Mutations in a minibinder against a Bacillus transposase zinc-finger protein

The target is the transposase IS204/IS1001/IS1096/IS1165 zinc-finger domain-containing protein from Bacillus.

Target sequence: MESLLSLLDPQIQYLSHEFMTNQVVFRAKTWFVTAICPYCGTESNKVHSKYHRVFQDIPISTFETIIHLELSKFFCLNIDCPYTTFSVPLSFIEPKARKTKRLEREILALSLDMSSINSAKRLNQQKIKISKSTICRLIKKRNYN

Starting binder: NPIKEEIAYLKALISIMIEPLEYLLNSGDESEEVINQKITAARDIIEKSRELREAIEALRRSQ

Here is the predicted structure of the unmutated complex.
């Protein structure tokens, strides 16, 4: 059976989730045992460290969805590469973003026919915490493709 | 296929949505806020099931 997390990326391993009063918190990790350096293209099998990202995904009913994802940082094995370590790029979320791309698409779909103030109020009522200014940035980003 | 992707998403979502309803029912909390959450959770399951049926029908029409 496909899970909500495997639909983001099949290389995400679900570990657990917990329902609380207003949120569901998922804990997951990536399966990556090797990775390609995005700067030079050399494959690495040497993990430098592990780190975590916390981000929001599409709400489940009345519950805000929060994902805690454990990730690996790898050593670049190419001595000529100016970077000694790298993180694996993720297809479902931009670097430093706090919302998945599918959540951003949902926000845009709900916002395009309304003012940003009305959109922000409605989205927060549906447990998508977002500001008017963030909605405007998402609309601008879509328009520049 | 975006219709097939939507169907996969709705199936995964529906299969987990029973848990928040069970969590609320098992809490023993009878406050008005929690009663409203129970009602909303039940309505959300019904609505997503209807969306799944509509997506299945849309897939059939596209073939």
């Amino acid at each position: 059976m496909e899970s909500l997390l495997s639909l983001l990326d099949p290389q995400i391993q679900y570990l657990s989730h917990e329902f609380m009063t207003n949120q569901v918190v998922f804990r997951a990790k990536t399966w990556f045992v090797t990775a390609i350096c995005p700067y030079c293209g050399t494959e690495s099998n040497k993990v430098h460290s592990k780190y975590h990202r916390v981000f929001q995904d599409i709400p489940i009913s009345t519950f805000e969805t929060i994902i805690h994802l454990e990730l690996s940082k790898f050593f670049c094995l190419n001595i000529d590469c100016p970077y000694t370590t790298f993180s694996v790029p993720l297809s479902f979320i931009e670097p430093k973003a706090r919302k998945t791309k599918r959540l951003e698409r949902e926000i845009l779909a709900l916002s395009l026919d309304m003012s940003s103030i009305n959109s922000a109020k409605r989205l927060n009522q549906q447990k998508i915490k977002i500001s008017k200014s963030t909605i405007c940035r998402l609309i601008k980003k879509r328009n520049y493709n | 296929n975006p219709i097939k992707e939507e169907i996969a998403y709705l199936k995964a979502l529906i299969s987990i949505m029973i848990e928040p309803l069970e969590y609320l029912l098992n809490s023993g909390d009878e406050s008005e806020e929690v009663i409203n959450q129970k009602i909303t959770a039940a309505r959300d399951i019904i609505e997503k099931s209807r969306e799944l049926r509509e997506a299945i029908e849309a897939l059939r029409r596209s073939q």

Every structure and binding outcome here comes from prediction, and nothing has been measured.

1. Do L13→G and E19→N, in the binder's first helix, favour or disfavour binding? Result: They are predicted to disfavour it. Neither the start nor this mutant is placed reliably on the target, so contacts cannot say why, though glycine often destabilises helices. The start remains the running best.

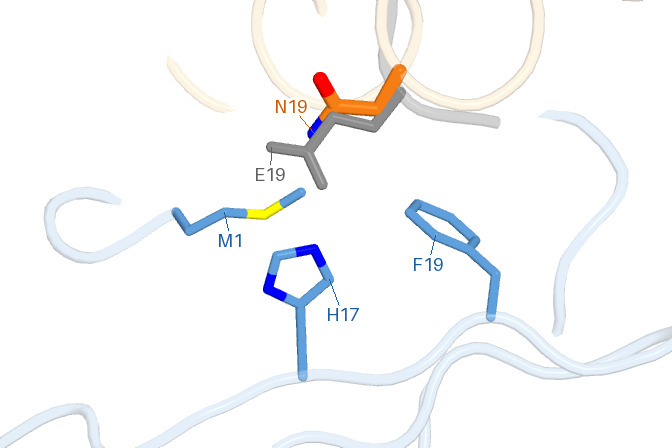
E19→N near target M1, H17 and F19, with the old side chain gray, the new one orange and target residues blue. Here and below, any dashes link polar atoms that lie close in one sampled model; the text follows the consensus of the predictions, so the two can differ.

2. Should we expect E19→Y alone to leave binding intact, or change it? Result: Expect a change for the worse. The binder's placement stays uncertain, leaving no contacts to interpret.

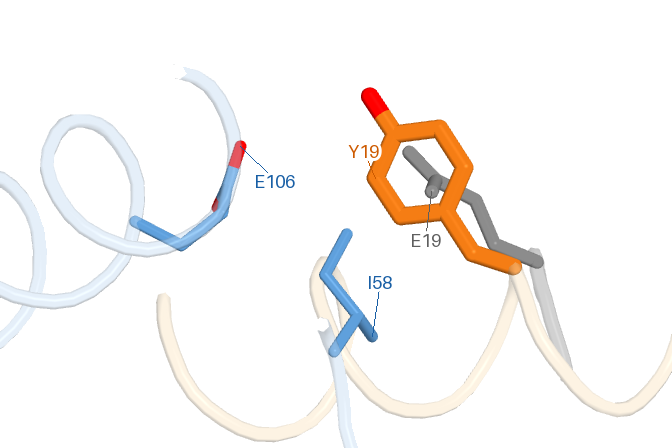
E19→Y with target I58 and E106, the old binder laid onto the new pose.

3. Are E19→D and Y23→R, both in the first helix, likely to strengthen binding? Result: No, they are predicted to weaken it. One shortens an acid and the other trades a ring for a positive charge, but neither is tested alone, and the docking remains unresolved.

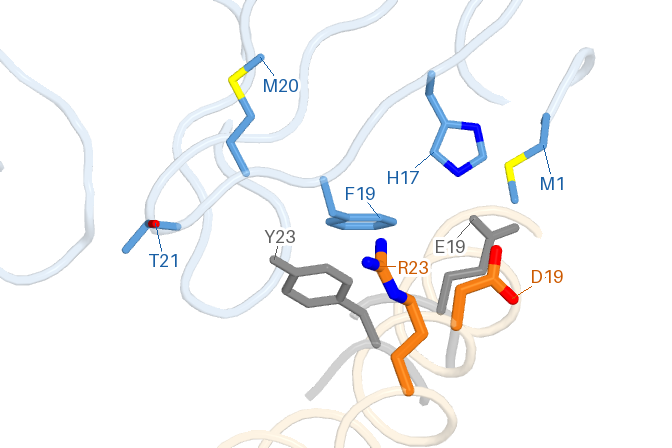
E19→D and Y23→R near target H17, F19 and M20.

4. Does M17→Y, in the first helix, favour or disfavour binding? Result: It is predicted to do neither. The model now places the binder with its new ring against target I60, but that brings no clear advantage, and the start is retained.

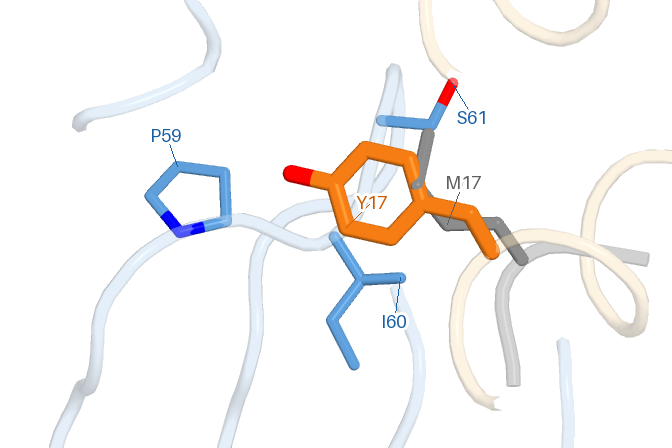
M17→Y beside target P59, I60 and S61.

5. Should we expect P20→L in the first helix and A41→I in the second to change binding? Result: Yes, predicted binding is far better. The binder gains a well-defined pose, with L20 against target F19 and F63, and I41 also against F63. Larger hydrophobic side chains plausibly suit these rings, and removing proline may steady the helix, though the credit cannot be divided. This mutant becomes the running best.

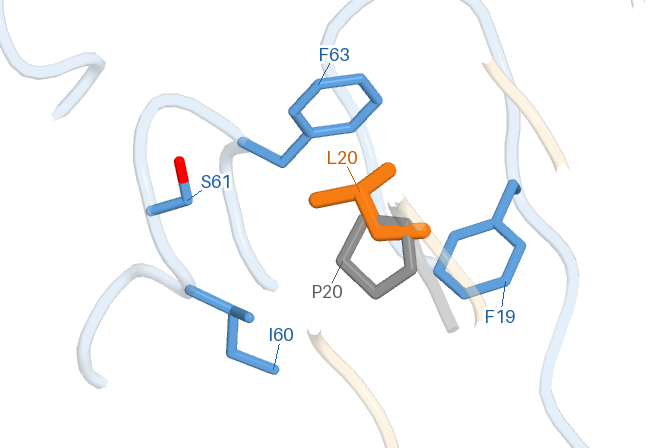
P20→L among target F19, I60, S61 and F63.

6. Is E19→F likely to strengthen binding? Result: No, it is predicted to be neutral. Glutamate hydrogen-bonds to target H17 and rests against target F19; phenylalanine gives up the bond and lies against both residues and target M1. Binder A12 and L13 leave target L4 while other contacts form, so gains may offset losses. E19 stays.

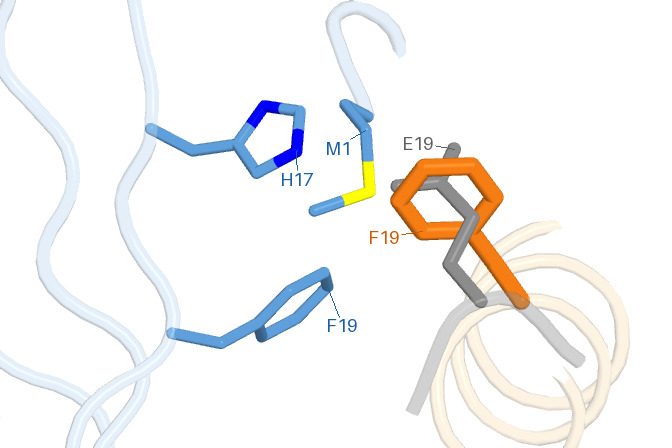
E19→F beside target M1, H17 and F19.

7. Does I45→H, in the second helix, favour or disfavour binding? Result: It strongly disfavours predicted binding. Isoleucine only grazes target S61, yet with histidine the binder no longer docks reliably. So faint a contact explains little; perhaps I45 helps hold the binder's helices together.

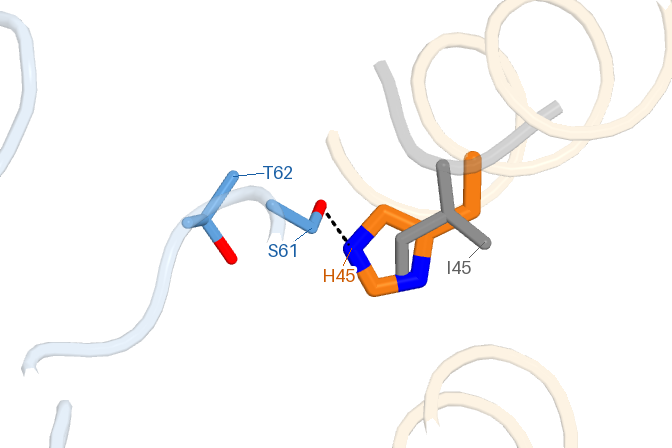
I45→H near target S61 and T62.

8. Should we expect L24→V, in the first helix, to leave binding intact? Result: Yes, modelled binding is about the same. Leucine brushes target F63 and valine meets it more fully, suggesting that either hydrophobic side chain serves. The running best keeps L24.

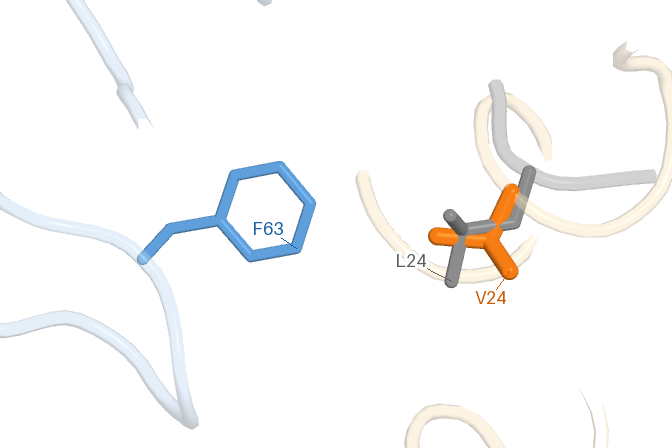
L24→V beside target F63.

9. Are S15→E in the first helix and K38→I in the second likely to strengthen binding? Result: No, the prediction is weaker. Where serine skims target M1, glutamate lies against it and hydrogen-bonds to its backbone; position 38 has no consistent contact either way. However, the binder shifts, and its L13 and I16 lose target L4, which may cost more than the new bond supplies.

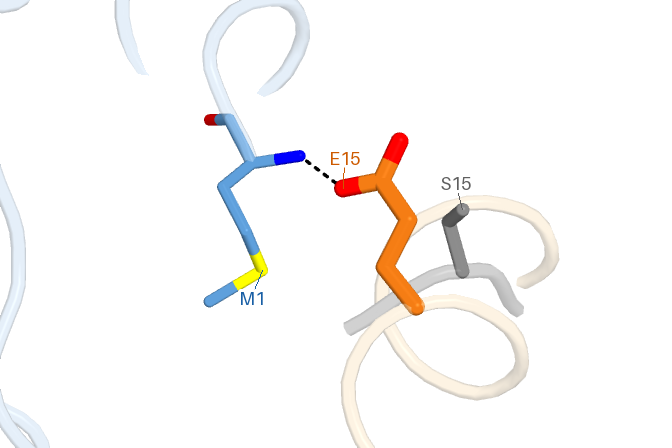
S15→E beside target M1.

10. Do Y9→N and Y23→I, in the first helix, favour or disfavour binding? Result: They are predicted to disfavour it greatly. Y9 covers target L4 and L7, whereas asparagine only brushes target L7, I58 and R102. Y23 leans on target F19, whereas isoleucine finds no lasting partner. The pose shifts, suggesting that one or both rings help anchor the helix.

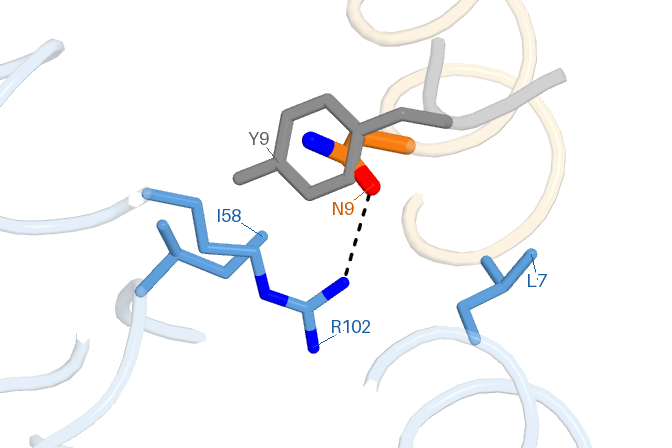
Y9→N with target L7, I58 and R102, the old binder laid onto the new pose.

11. Should we expect I41→V, in the second helix, to change binding? Result: No, expect it to stay intact. Firm contact with target F63 gives way to light touches on target S61, T62 and F63, so isoleucine's extra carbon appears dispensable. With nothing gained, I41 stays.

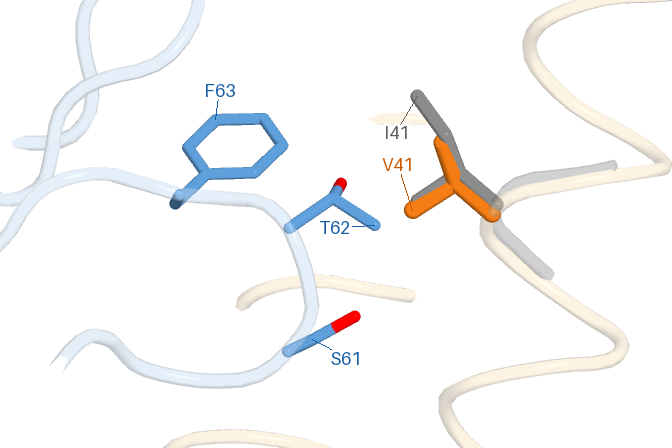
I41→V near target S61, T62 and F63.

12. Are E19→I and I41→H likely to strengthen binding? Result: No, computed binding is far weaker. The binder loses its dependable placement. Isoleucine cannot make E19's hydrogen bond to target H17, and polar histidine may suit target F63 poorly; either could be responsible.

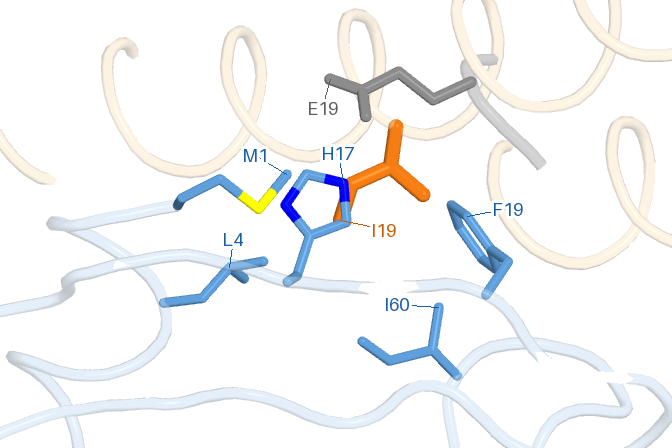
E19→I near target M1, H17 and F19.

13. Does I16→L, in the first helix, favour or disfavour binding? Result: It favours predicted binding, and joins the running best. Both isomers nestle among target M1, L4, H17, F19, F26 and I60. Although binder L13 loses target L4, binder L24 settles against target F63, T40 meets target T62, and Q37 hydrogen-bonds to target N22. Leucine branches farther from the backbone and suits helices better, which may improve how both helices sit.

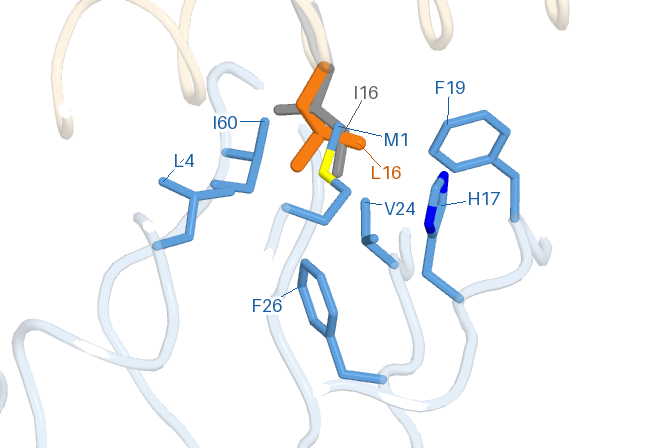
I16→L among target M1, L4, H17, F19, F26 and I60.

14. Should we expect L16→A and L20→V to leave binding intact, or change it? Result: Expect it to worsen. Alanine keeps target M1, L4 and I60 but loses H17, F19 and F26. Valine retains target F19 and F63 and adds I60. Hydrogen bonds from binder Q37 to target N22 and binder D44 to target S61 also disappear. The smaller pair probably underfills this largely hydrophobic patch.

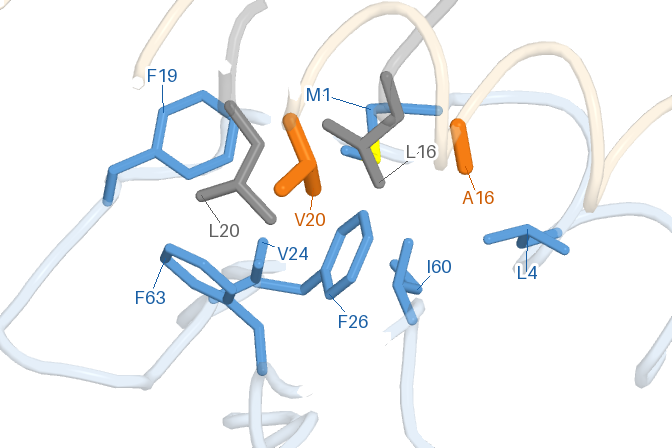
L16→A and L20→V with target L4, F19, F26, I60 and F63.

15. Is E19→W likely to strengthen binding? Result: No, it is predicted to weaken it sharply. Like phenylalanine earlier, tryptophan contacts target M1, H17 and F19 without the hydrogen bond. Here, though, binder L16 loses both target H17 and F19. Since phenylalanine is tolerated in the earlier design, the greater bulk is a likelier cause than the missing bond alone.

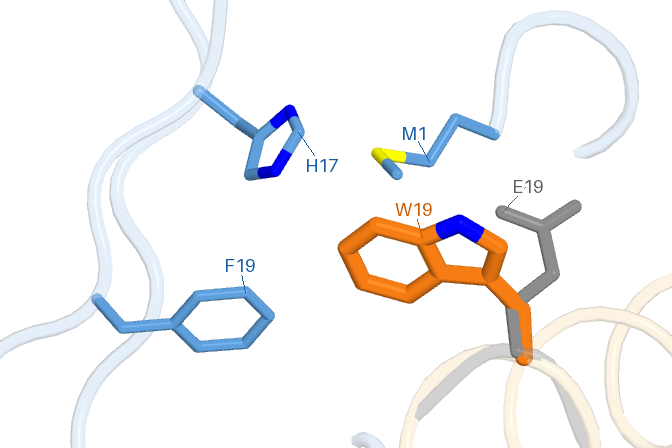
E19→W with target M1, H17 and F19, the old binder laid onto the new pose.

16. Does T40→N, in the second helix, favour or disfavour binding? Result: Neither, by prediction. Both small polar side chains rest against target T62 and appear interchangeable. Added contacts from binder L13 to target L4 and binder Q37 to target F63 bring no clear benefit, so T40 stays.

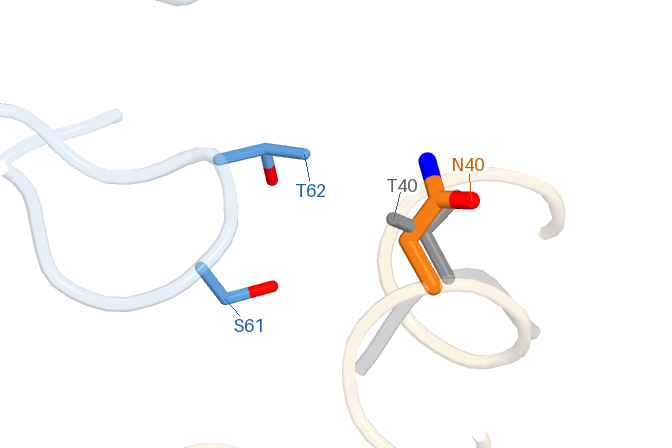
T40→N beside target S61 and T62.

17. Should we expect S15→M in the first helix and Q37→Y in the second to change binding? Result: Yes, predicted binding changes for the worse. Position 15 still only skims target M1. Tyrosine keeps target T62 but exchanges glutamine's hydrogen bond to target N22 for contact and a bond with target K127. That may be a poor trade, though the methionine could also contribute.

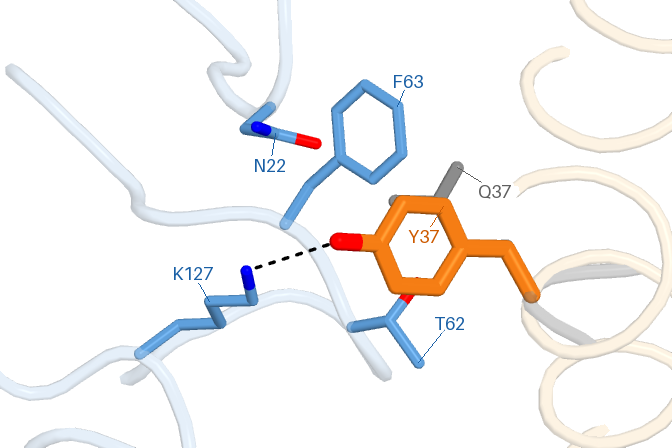
Q37→Y among target N22, T62, F63 and K127.

18. Is L20→M likely to strengthen binding? Result: Yes, it is predicted to, and it joins the running best. Methionine keeps target F19 and F63 while also reaching target V24 and I60, so its longer, flexible chain probably fills the patch better. Binder L13 regains target L4, Y23 meets target M20, and Q37 adds a hydrogen bond to target T62.

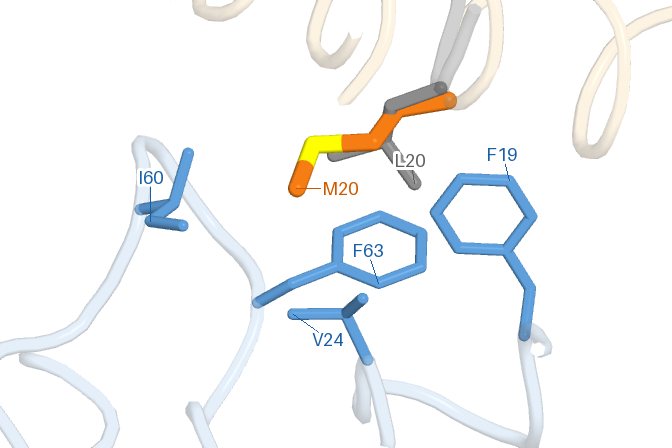
L20→M among target F19, V24, I60 and F63.

The overall best carries I16→L, P20→M (by way of leucine) and A41→I. Its interface is confidently modelled, and its predicted binding is far better than the start's.

Final binder: NPIKEEIAYLKALISLMIEMLEYLLNSGDESEEVINQKITIARDIIEKSRELREAIEALRRSQ

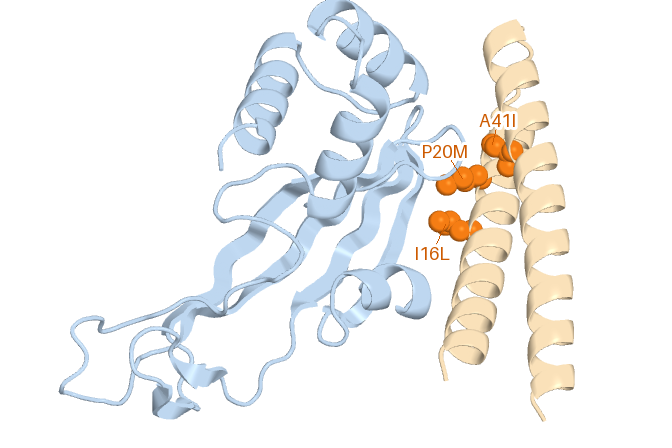
The final complex, with the target pale blue, the binder pale orange and side chains that differ from the start as orange spheres.

What, then, does this target want from a binder? The predictions favour hydrophobic side chains that fill the patch around target F19, I60 and F63: leucine at binder position 16, methionine at 20, and isoleucine or valine at 41. Around these, they favour keeping binder Y9 against target L4 and L7, binder Y23 against target F19, and leucine or valine at 24. Binder E19, Q37 and D44 supply hydrogen bonds to target H17, to N22 and T62, and to S61, respectively, and no replacement tried at 19 improves on glutamate.

The predictions argue against tryptophan at 19, histidine at 45, shrinking 16 and 20 together, and removing both tyrosines. Proline at 20 and histidine at 41 also look unfavourable, though that evidence comes only from paired mutations.